# Substitutions in a minibinder against ribosomal protein bS6

The target was small ribosomal subunit protein bS6.

Target sequence: MRHYEVMVILDPDLEERAVSPLIETFLAVVRNGGGKVEKVDTWGRRRLSYEINKKPEGIYSVIDINATPDVVKELDRQLNLNESVLRTKVLRPETH

Starting binder: MSEEEKRMLREYAFEIFTALEEMGNEELMAEAEELYSKIRYSPEAREKFIELREKVRRMREAR

Co-folded model of the target and the binder:
Amino acid sequence: MRHYEVMVILDPDLEERAVSPLIETFLAVVRNGGGKVEKVDTWGRRRLSYEINKKPEGIYSVIDINATPDVVKELDRQLNLNESVLRTKVLRPETH
Amino acid sequence: MSEEEKRMLREYAFEIFTALEEMGNEELMAEAEELYSKIRYSPEAREKFIELREKVRRMREAR
């Protein structure tokens, strides 16, 4: 069991009330694999802070979890298959 | 670290990682990942991460 931060950028065209149910489907992947969801922080629609061609904008969410690496790999796999998920980044901030 | 600082650093992380992924800059990506892994306990890592965000922003503005 390790702490992970999973950064997710969701399709900005998602209806506001569709965001939570979508996130819950991914949280279920974590829980079903024996992991624990510590916190979900969703920031609403954001644009990138700098101008470049074809830059994604989206609904930004950070999911704090404690899980095994295998559970995180499965979560990442399912996130990458979902058409409403534009970007994912799995991070491992250390604690002391 | 305050909740305000945590939120700011997470915002910077989104900015840094999306930009570096688009640029394909593997060297800076590895640096960003290492700094972020220390973000919760190292004031030095936090300071360097903030500097990296400014560097990345300038790289994007220069095109």
């Amino acid at each position: 069991m390790r702490h992970y931060e999973v950064m997710v950028i969701l399709d900005p065209d998602l209806e506001e009330r569709a965001v939570s149910p979508l996130i819950e489907t991914f949280l279920a992947v974590v829980r079903n694999g024996g992991g624990k969801v510590e916190k979900v922080d969703t920031w609403g629609r954001r644009r990138l802070s700098y101008e470049i061609n074809k830059k994604p904008e989206g609904i930004y969410s950070v999911i704090d979890i404690n899980a095994t690496p295998d559970v995180v790999k499965e979560l990442d796999r399912q996130l990458n298959l979902n058409e409403s998920v534009l970007r994912t980044k799995v991070l491992r901030p250390e604690t002391h | 670290m305050s909740e305000e600082e945590k939120r700011m650093l997470r915002e910077y992380a989104f900015e840094i990682f999306t930009a570096l992924e688009e640029m394909g800059n593997e060297e800076l990506m590895a640096e960003a990942e290492e700094l972020y892994s220390k973000i919760r306990y190292s004031p030095e890592a936090r300071e360097k991460f903030i500097e990296l965000r400014e560097k990345v922003r300038r790289m994007r503005e220069a095109r």

All structures and binding changes here were predicted by a computational model, not measured.

## Y to R at position 41

Each mutant was compared with the reference, the best design so far, which was initially the starting binder. Binder loop residue Y41 hydrogen-bonded to target E94 and lay against E94 and H96. Arginine here was predicted to impair binding, so the reference stayed. R41 only grazed E94, suggesting that its positive charge could not replace the ring's fit.

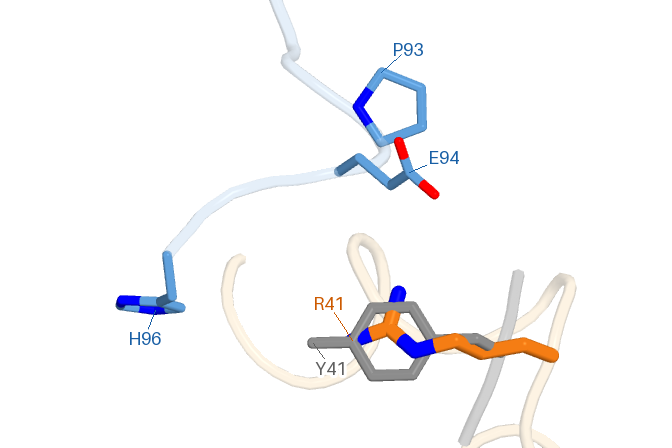
Y to R at position 41 near target P93, E94 and H96, with the old side chain gray, the new one orange and target residues blue. Only one of the repeated predictions is pictured each time, with dashes for its possible hydrogen bonds; the description keeps to bonds found in a majority of the models.

## F to W at position 17, E to R at position 33

Binder F17, in helix 1, rested on target K89 and L91, while E33, in helix 2, formed a salt bridge with K89. Together the substitutions were predicted to impair binding severely. The mutant could not be placed reliably. Extra bulk or a positive charge facing K89 might explain this, but neither was tested alone.

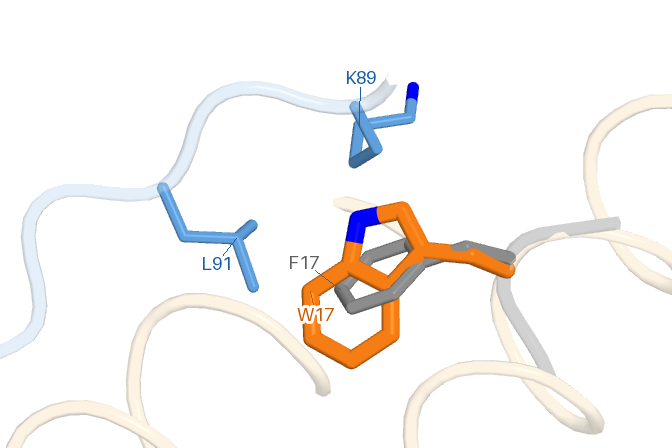
F to W at position 17, beside target K89 and L91.

## E to Y at position 33, R to K at position 63

This mutant replaced binder E33, the partner of target K89, and the terminal R63, which had no stable target contact. The pair was predicted to impair binding. Its pose was uncertain, so loss of the salt bridge was only a possible cause.

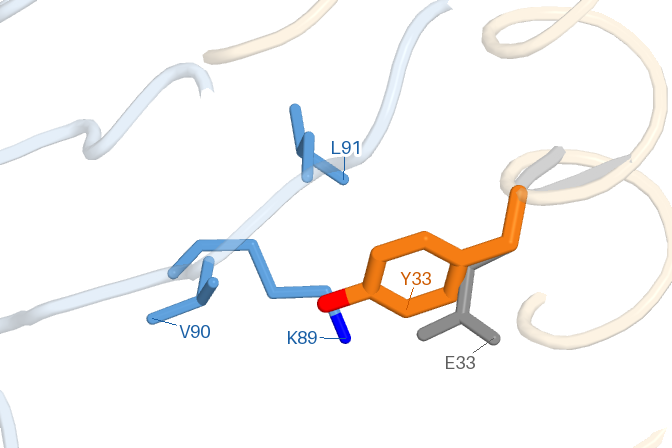
E to Y at position 33, overlaid on the reference pose near target K89, V90 and L91.

## Y to F at position 36

In binder helix 2, Y36 hydrogen-bonded to target E5 and packed against E5, L91 and P93. Phenylalanine was predicted to impair binding greatly, and no dependable pose emerged. Since only a hydroxyl was removed, the hydrogen bond to E5 was probably an important anchor.

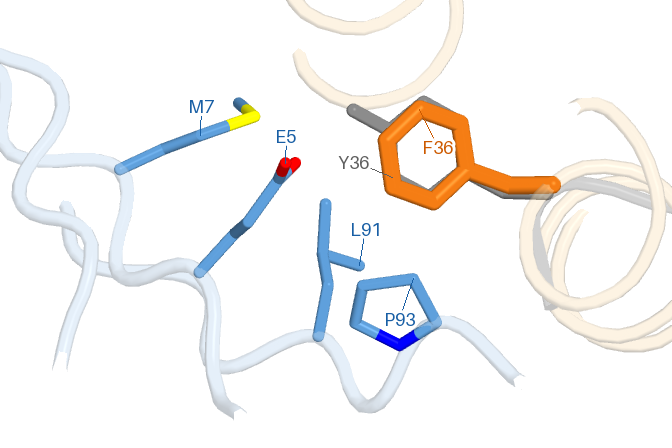
Y to F at position 36, among target E5, M7, L91 and P93.

## E to Q at position 22

Binder E22, in helix 1, made no lasting contact with the target. Glutamine was predicted to leave binding about the same and was not adopted. Q22 hydrogen-bonded to the backbone of target E51, and binder R10, E15 and T18 gained packing on target M7, S49 and I52, respectively. These additions brought no evident benefit.

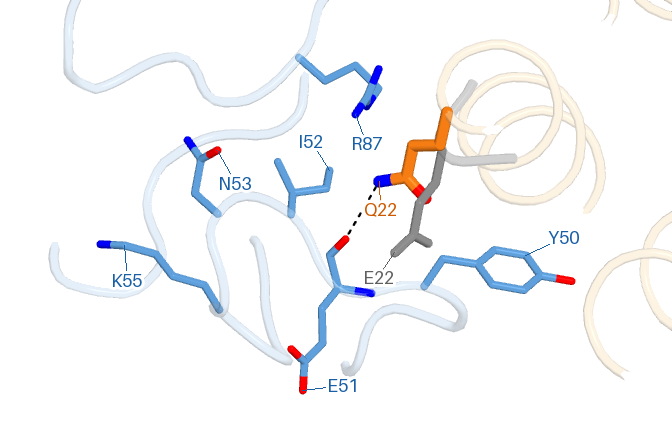
E to Q at position 22, near target Y50, E51 and I52.

## F to E at position 14, R to K at position 40

Binder F14, in helix 1, sat among target M7, I9, W43, Y60 and V62. Loop residue R40 formed salt bridges with target E5 and D64 and touched P93. Binding was predicted to be badly impaired by the double substitution, which yielded no trustworthy pose. Putting a carboxylate in a hydrophobic patch was a plausible cause, although the shorter lysine may also have mattered.

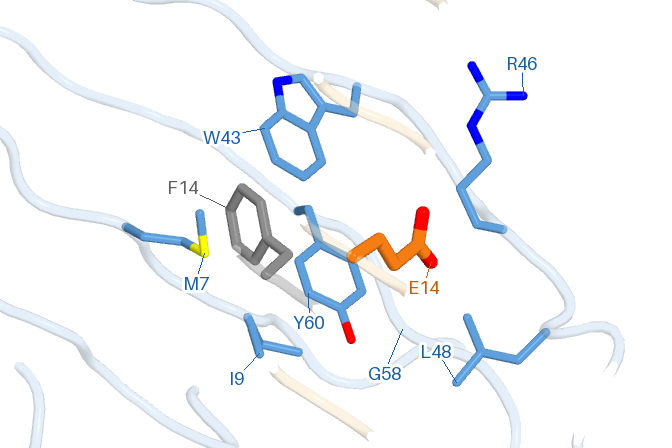
F to E at position 14, facing target M7, I9, W43 and Y60.

## R to M at position 10

In binder helix 1, R10 formed salt bridges with target E5 and D64, packed on W43 and V62, and lay near the like-charged K39. With methionine, predicted binding was essentially unchanged, and the reference remained. M10 kept the packing without the salt bridges, and binder R40 lost its bridge to D64. A long, flexible chain apparently sufficed, perhaps helped by removing repulsion from K39.

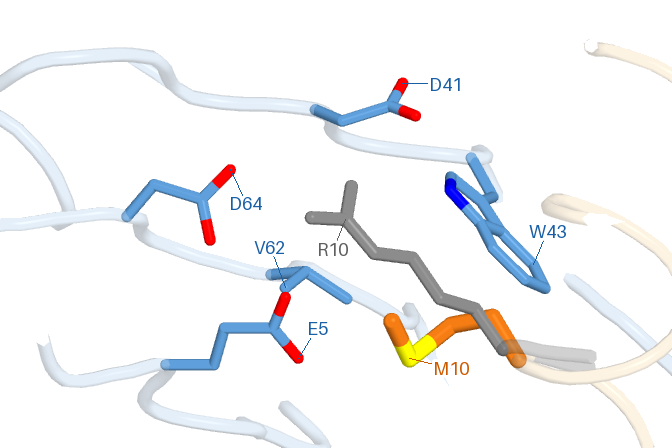
R to M at position 10, near target E5, W43, V62 and D64.

## R to K at position 10, E to Q at position 22

Here binder R10, which reached target E5, D64, W43 and V62, changed alongside E22, which had no steady partner. The combination was predicted to improve binding and became the reference. K10 kept the bridge to E5 and packed on target M7 and W43, while Q22 again bonded to the E51 backbone. Binder E15, T18 and S37 gained packing on target S49, I52 and E94, respectively. Q22 alone had been neutral, so lysine probably contributed, though it may have needed Q22.

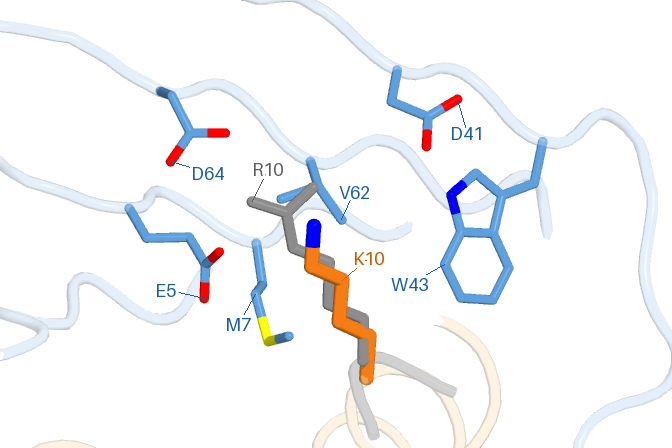
R to K at position 10, near target E5, M7, W43 and D64.

## R to S at position 7

Binder R7, in helix 1, leaned on target W43 despite the nearby positive R46. Shortening it to serine was predicted to impair binding sharply. S7 scarcely reached W43, and binder E15 lost its contacts with target S49 and Y50. The long arginine may have helped hold the helix in position.

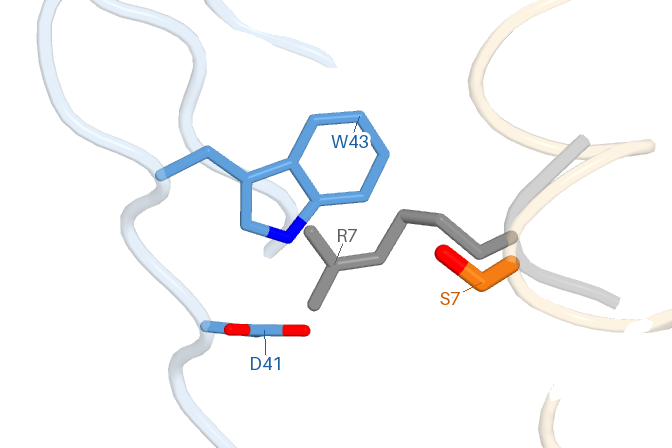
R to S at position 7, beside target D41 and W43.

## E to Q at position 11, Y to L at position 36

Binder E11, in helix 1, packed on target W43 and paired with R46, while Y36 bonded to target E5 and touched L91. This mutant was predicted to impair binding heavily, and its placement was unresolved. Leucine, like phenylalanine, lacked the hydroxyl, which could explain the result without revealing the cost of neutralizing E11.

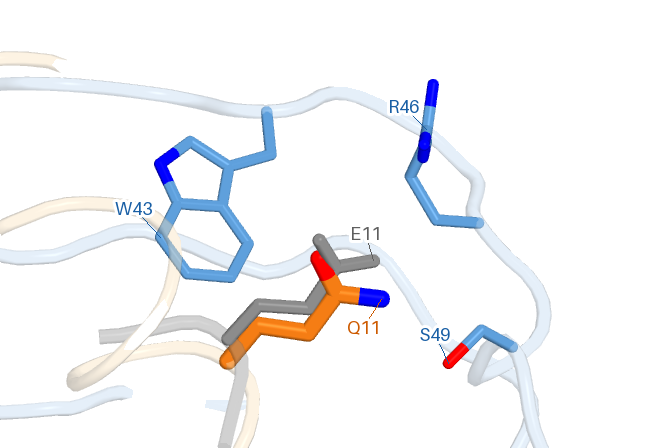
E to Q at position 11, near target W43, R46 and S49.

## K to G at position 10

Binder K10 bridged to target E5 and lay across M7 and W43. Glycine was predicted to impair binding substantially. G10 hardly touched M7 or W43, and binder K6 came near the like-charged target K39. Since uncharged methionine had been tolerated earlier, lost packing and glycine's poor helix propensity were likelier causes than lost charge.

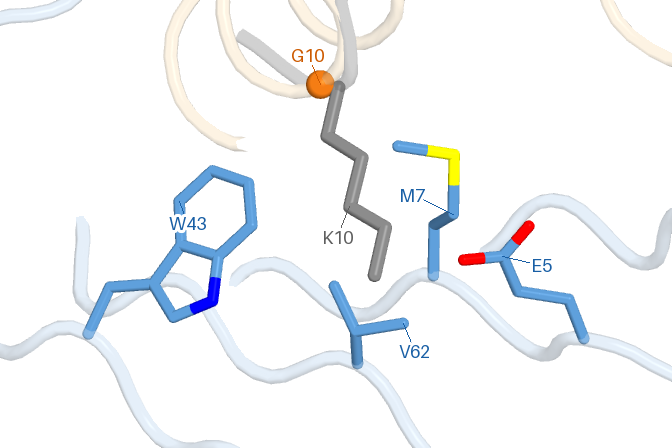
K to G at position 10, facing target E5, M7, W43 and V62.

## E to Q at position 15, Y to K at position 36

Binder E15, in helix 1, hydrogen-bonded to target S49 and packed on S49 and Y50, while Y36 engaged target E5 and L91. Replacing both was predicted to impair binding severely, leaving no well-defined pose. Lysine could in principle pair with E5, but this result again fitted a need for tyrosine. The effect of Q15 could not be separated.

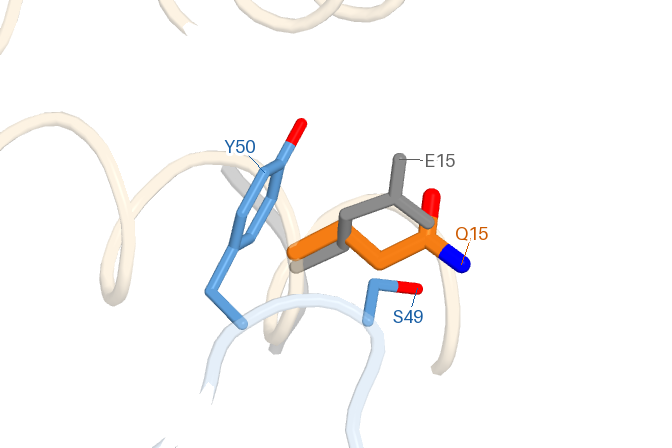
E to Q at position 15, overlaid on the reference pose beside target S49 and Y50.

## K to D at position 38

Binder K38, in helix 2, only brushed target E94. The charge reversal was predicted to impair binding greatly. D38 hydrogen-bonded to target H96 and packed against it, but neighboring S37 lost its backbone bond to target E94 and bonded to T95 instead. Aspartate may have repelled E94 and rearranged the target's tail.

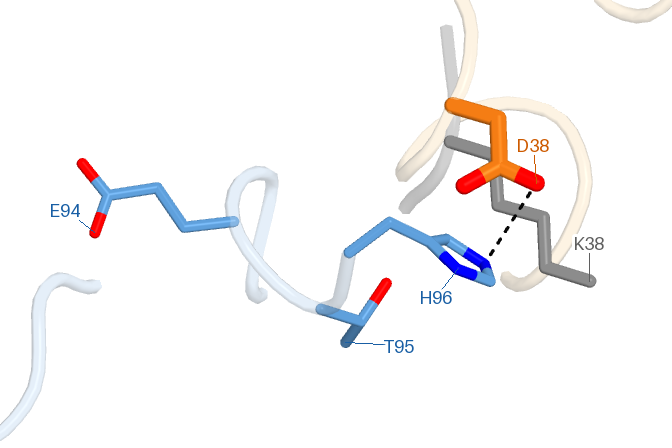
K to D at position 38, near target E94, T95 and H96.

## K to F at position 10

Binder K10, with its bridge to target E5 and packing on M7 and W43, was next replaced by an aromatic residue. Predicted binding was strongly impaired. F10 touched target M7, W43, Y60 and V62, but binder A13 lost M7, F14 lost V62 and T18 lost I52. The rigid ring probably displaced the helix where flexible chains had fitted.

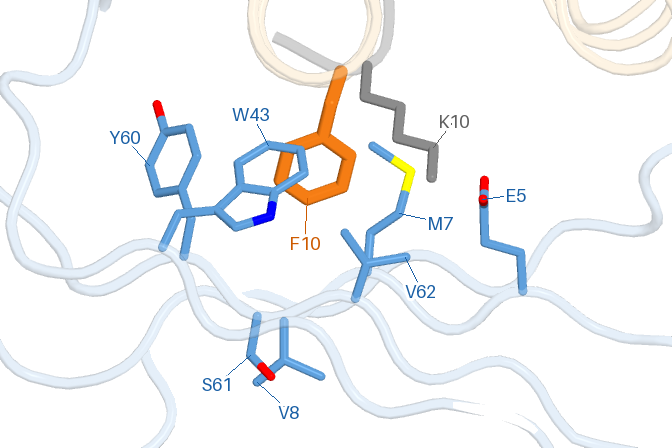
F replacing K at position 10, among target M7, W43, Y60 and V62.

## T to N at position 18

In binder helix 1, T18 packed against target I52. Asparagine was predicted to improve binding, making this mutant the reference. N18 kept that contact and hydrogen-bonded to target R87 and the Y50 backbone, although binder E21 lost its salt bridge with R87. An amide can both donate and accept hydrogen bonds, which probably suited these partners.

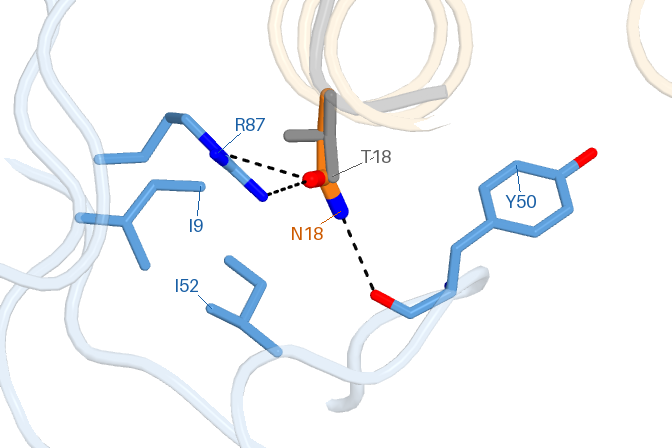
T to N at position 18, near target Y50, I52 and R87.

## F to W at position 14

Binder F14 occupied the patch formed by target M7, I9, W43, Y60 and V62. Enlarging it was predicted to impair binding considerably. W14 additionally reached target V8 and S61, but binder K10 and A13 lost contact with M7, and N18 lost its bond to the Y50 backbone. The larger ring seemingly gained contacts at its neighbors' expense.

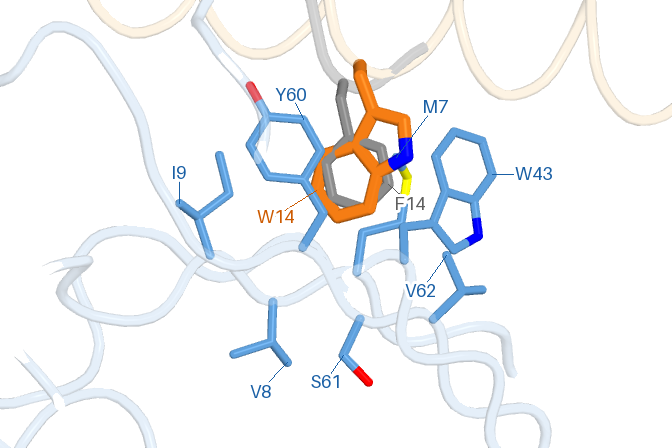
F to W at position 14, against target M7, I9, W43, Y60 and V62.

## S to P at position 37

Binder S37, in helix 2, touched target E94 and shared a backbone-to-backbone hydrogen bond with it. Proline was predicted to impair binding drastically. P37 still packed on E94, but that bond disappeared, as did the bridge from binder R40 to target D64. Proline lacks a backbone NH and disrupts helices, so it probably distorted this segment.

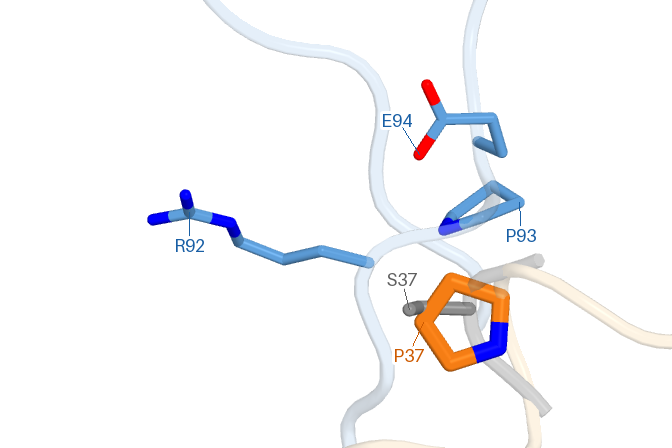
S to P at position 37, beside target R92, P93 and E94.

## R to M at position 57

Binder R57, in helix 3, made only glancing contact with target Y50. Methionine was predicted to improve binding and entered the reference. M57 packed on target S49, while binder N18 gained a hydrogen bond to S49 and packing on R87. Binder E15 switched to a backbone hydrogen bond with S49 and lost Y50, and F14 lost target W43. An uncharged chain may have let this target loop settle more favorably.

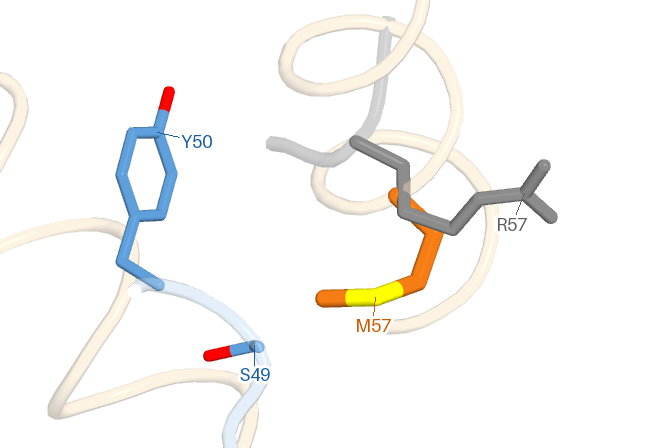
R to M at position 57, near target S49 and Y50.

## A to G at position 19, M to E at position 29

Binder A19, in helix 1, packed on target Y50, while M29, in helix 2, just grazed target K89. The two substitutions were predicted to impair binding and were not kept. E29 formed a salt bridge with K89, but G19 had little contact with Y50. Among other shifts, binder E11 lost its bridge to target R46 and E15 its backbone bond to S49. Lost packing or helix stability may have outweighed the new bridge, though neither substitution was isolated.

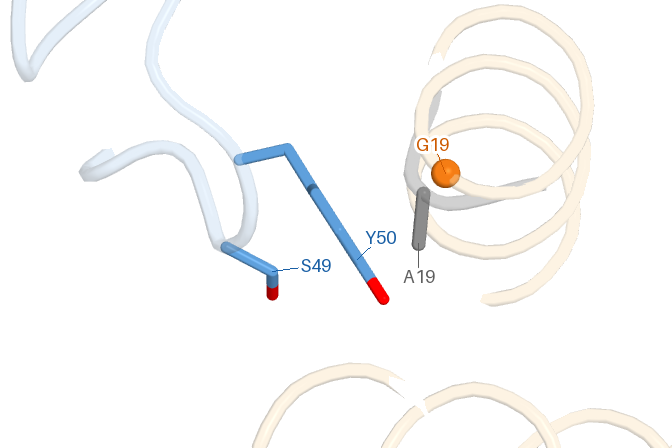
A to G at position 19, beside target S49 and Y50.

## The resulting binder and what bS6 favored

The best design carried R to K at position 10, T to N at 18, E to Q at 22 and R to M at 57. It had a confidently modelled interface and was predicted to improve binding greatly over the start.

Final binder: MSEEEKRMLKEYAFEIFNALEQMGNEELMAEAEELYSKIRYSPEAREKFIELREKVMRMREAR

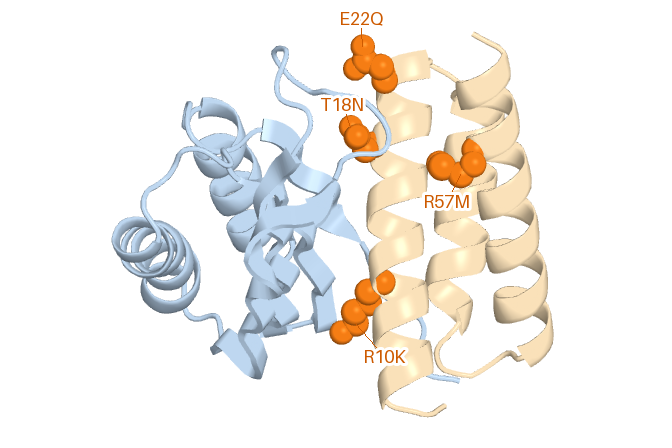
The final complex, with the target pale blue, the binder pale orange and side chains that differ from the start as orange spheres.

On the target's sheet, the predictions favored phenylalanine at binder position 14 against M7, I9, Y60 and V62, and long, flexible chains at 7 and 10 near W43. Position 10 did not seem to need a salt bridge, and K10 had none in the final model. Binder F17, E11, E33 and R40 retained packing or charge pairings, but their individual importance was untested.

Toward the target's tail, the predictions favored binder Y36 bonding to E5, an intact backbone bond from position 37 to E94, and Y41 against E94 and H96. Around target S49, Y50 and R87, they favored a small amide at binder position 18 and methionine at 57.

The choices to avoid, by these predictions, were serine at 7, glycine or phenylalanine at 10, tryptophan at 14, loss of the hydroxyl at 36, proline at 37, aspartate at 38 and arginine at 41. New contacts were seldom favored when they cost the binder its existing fit.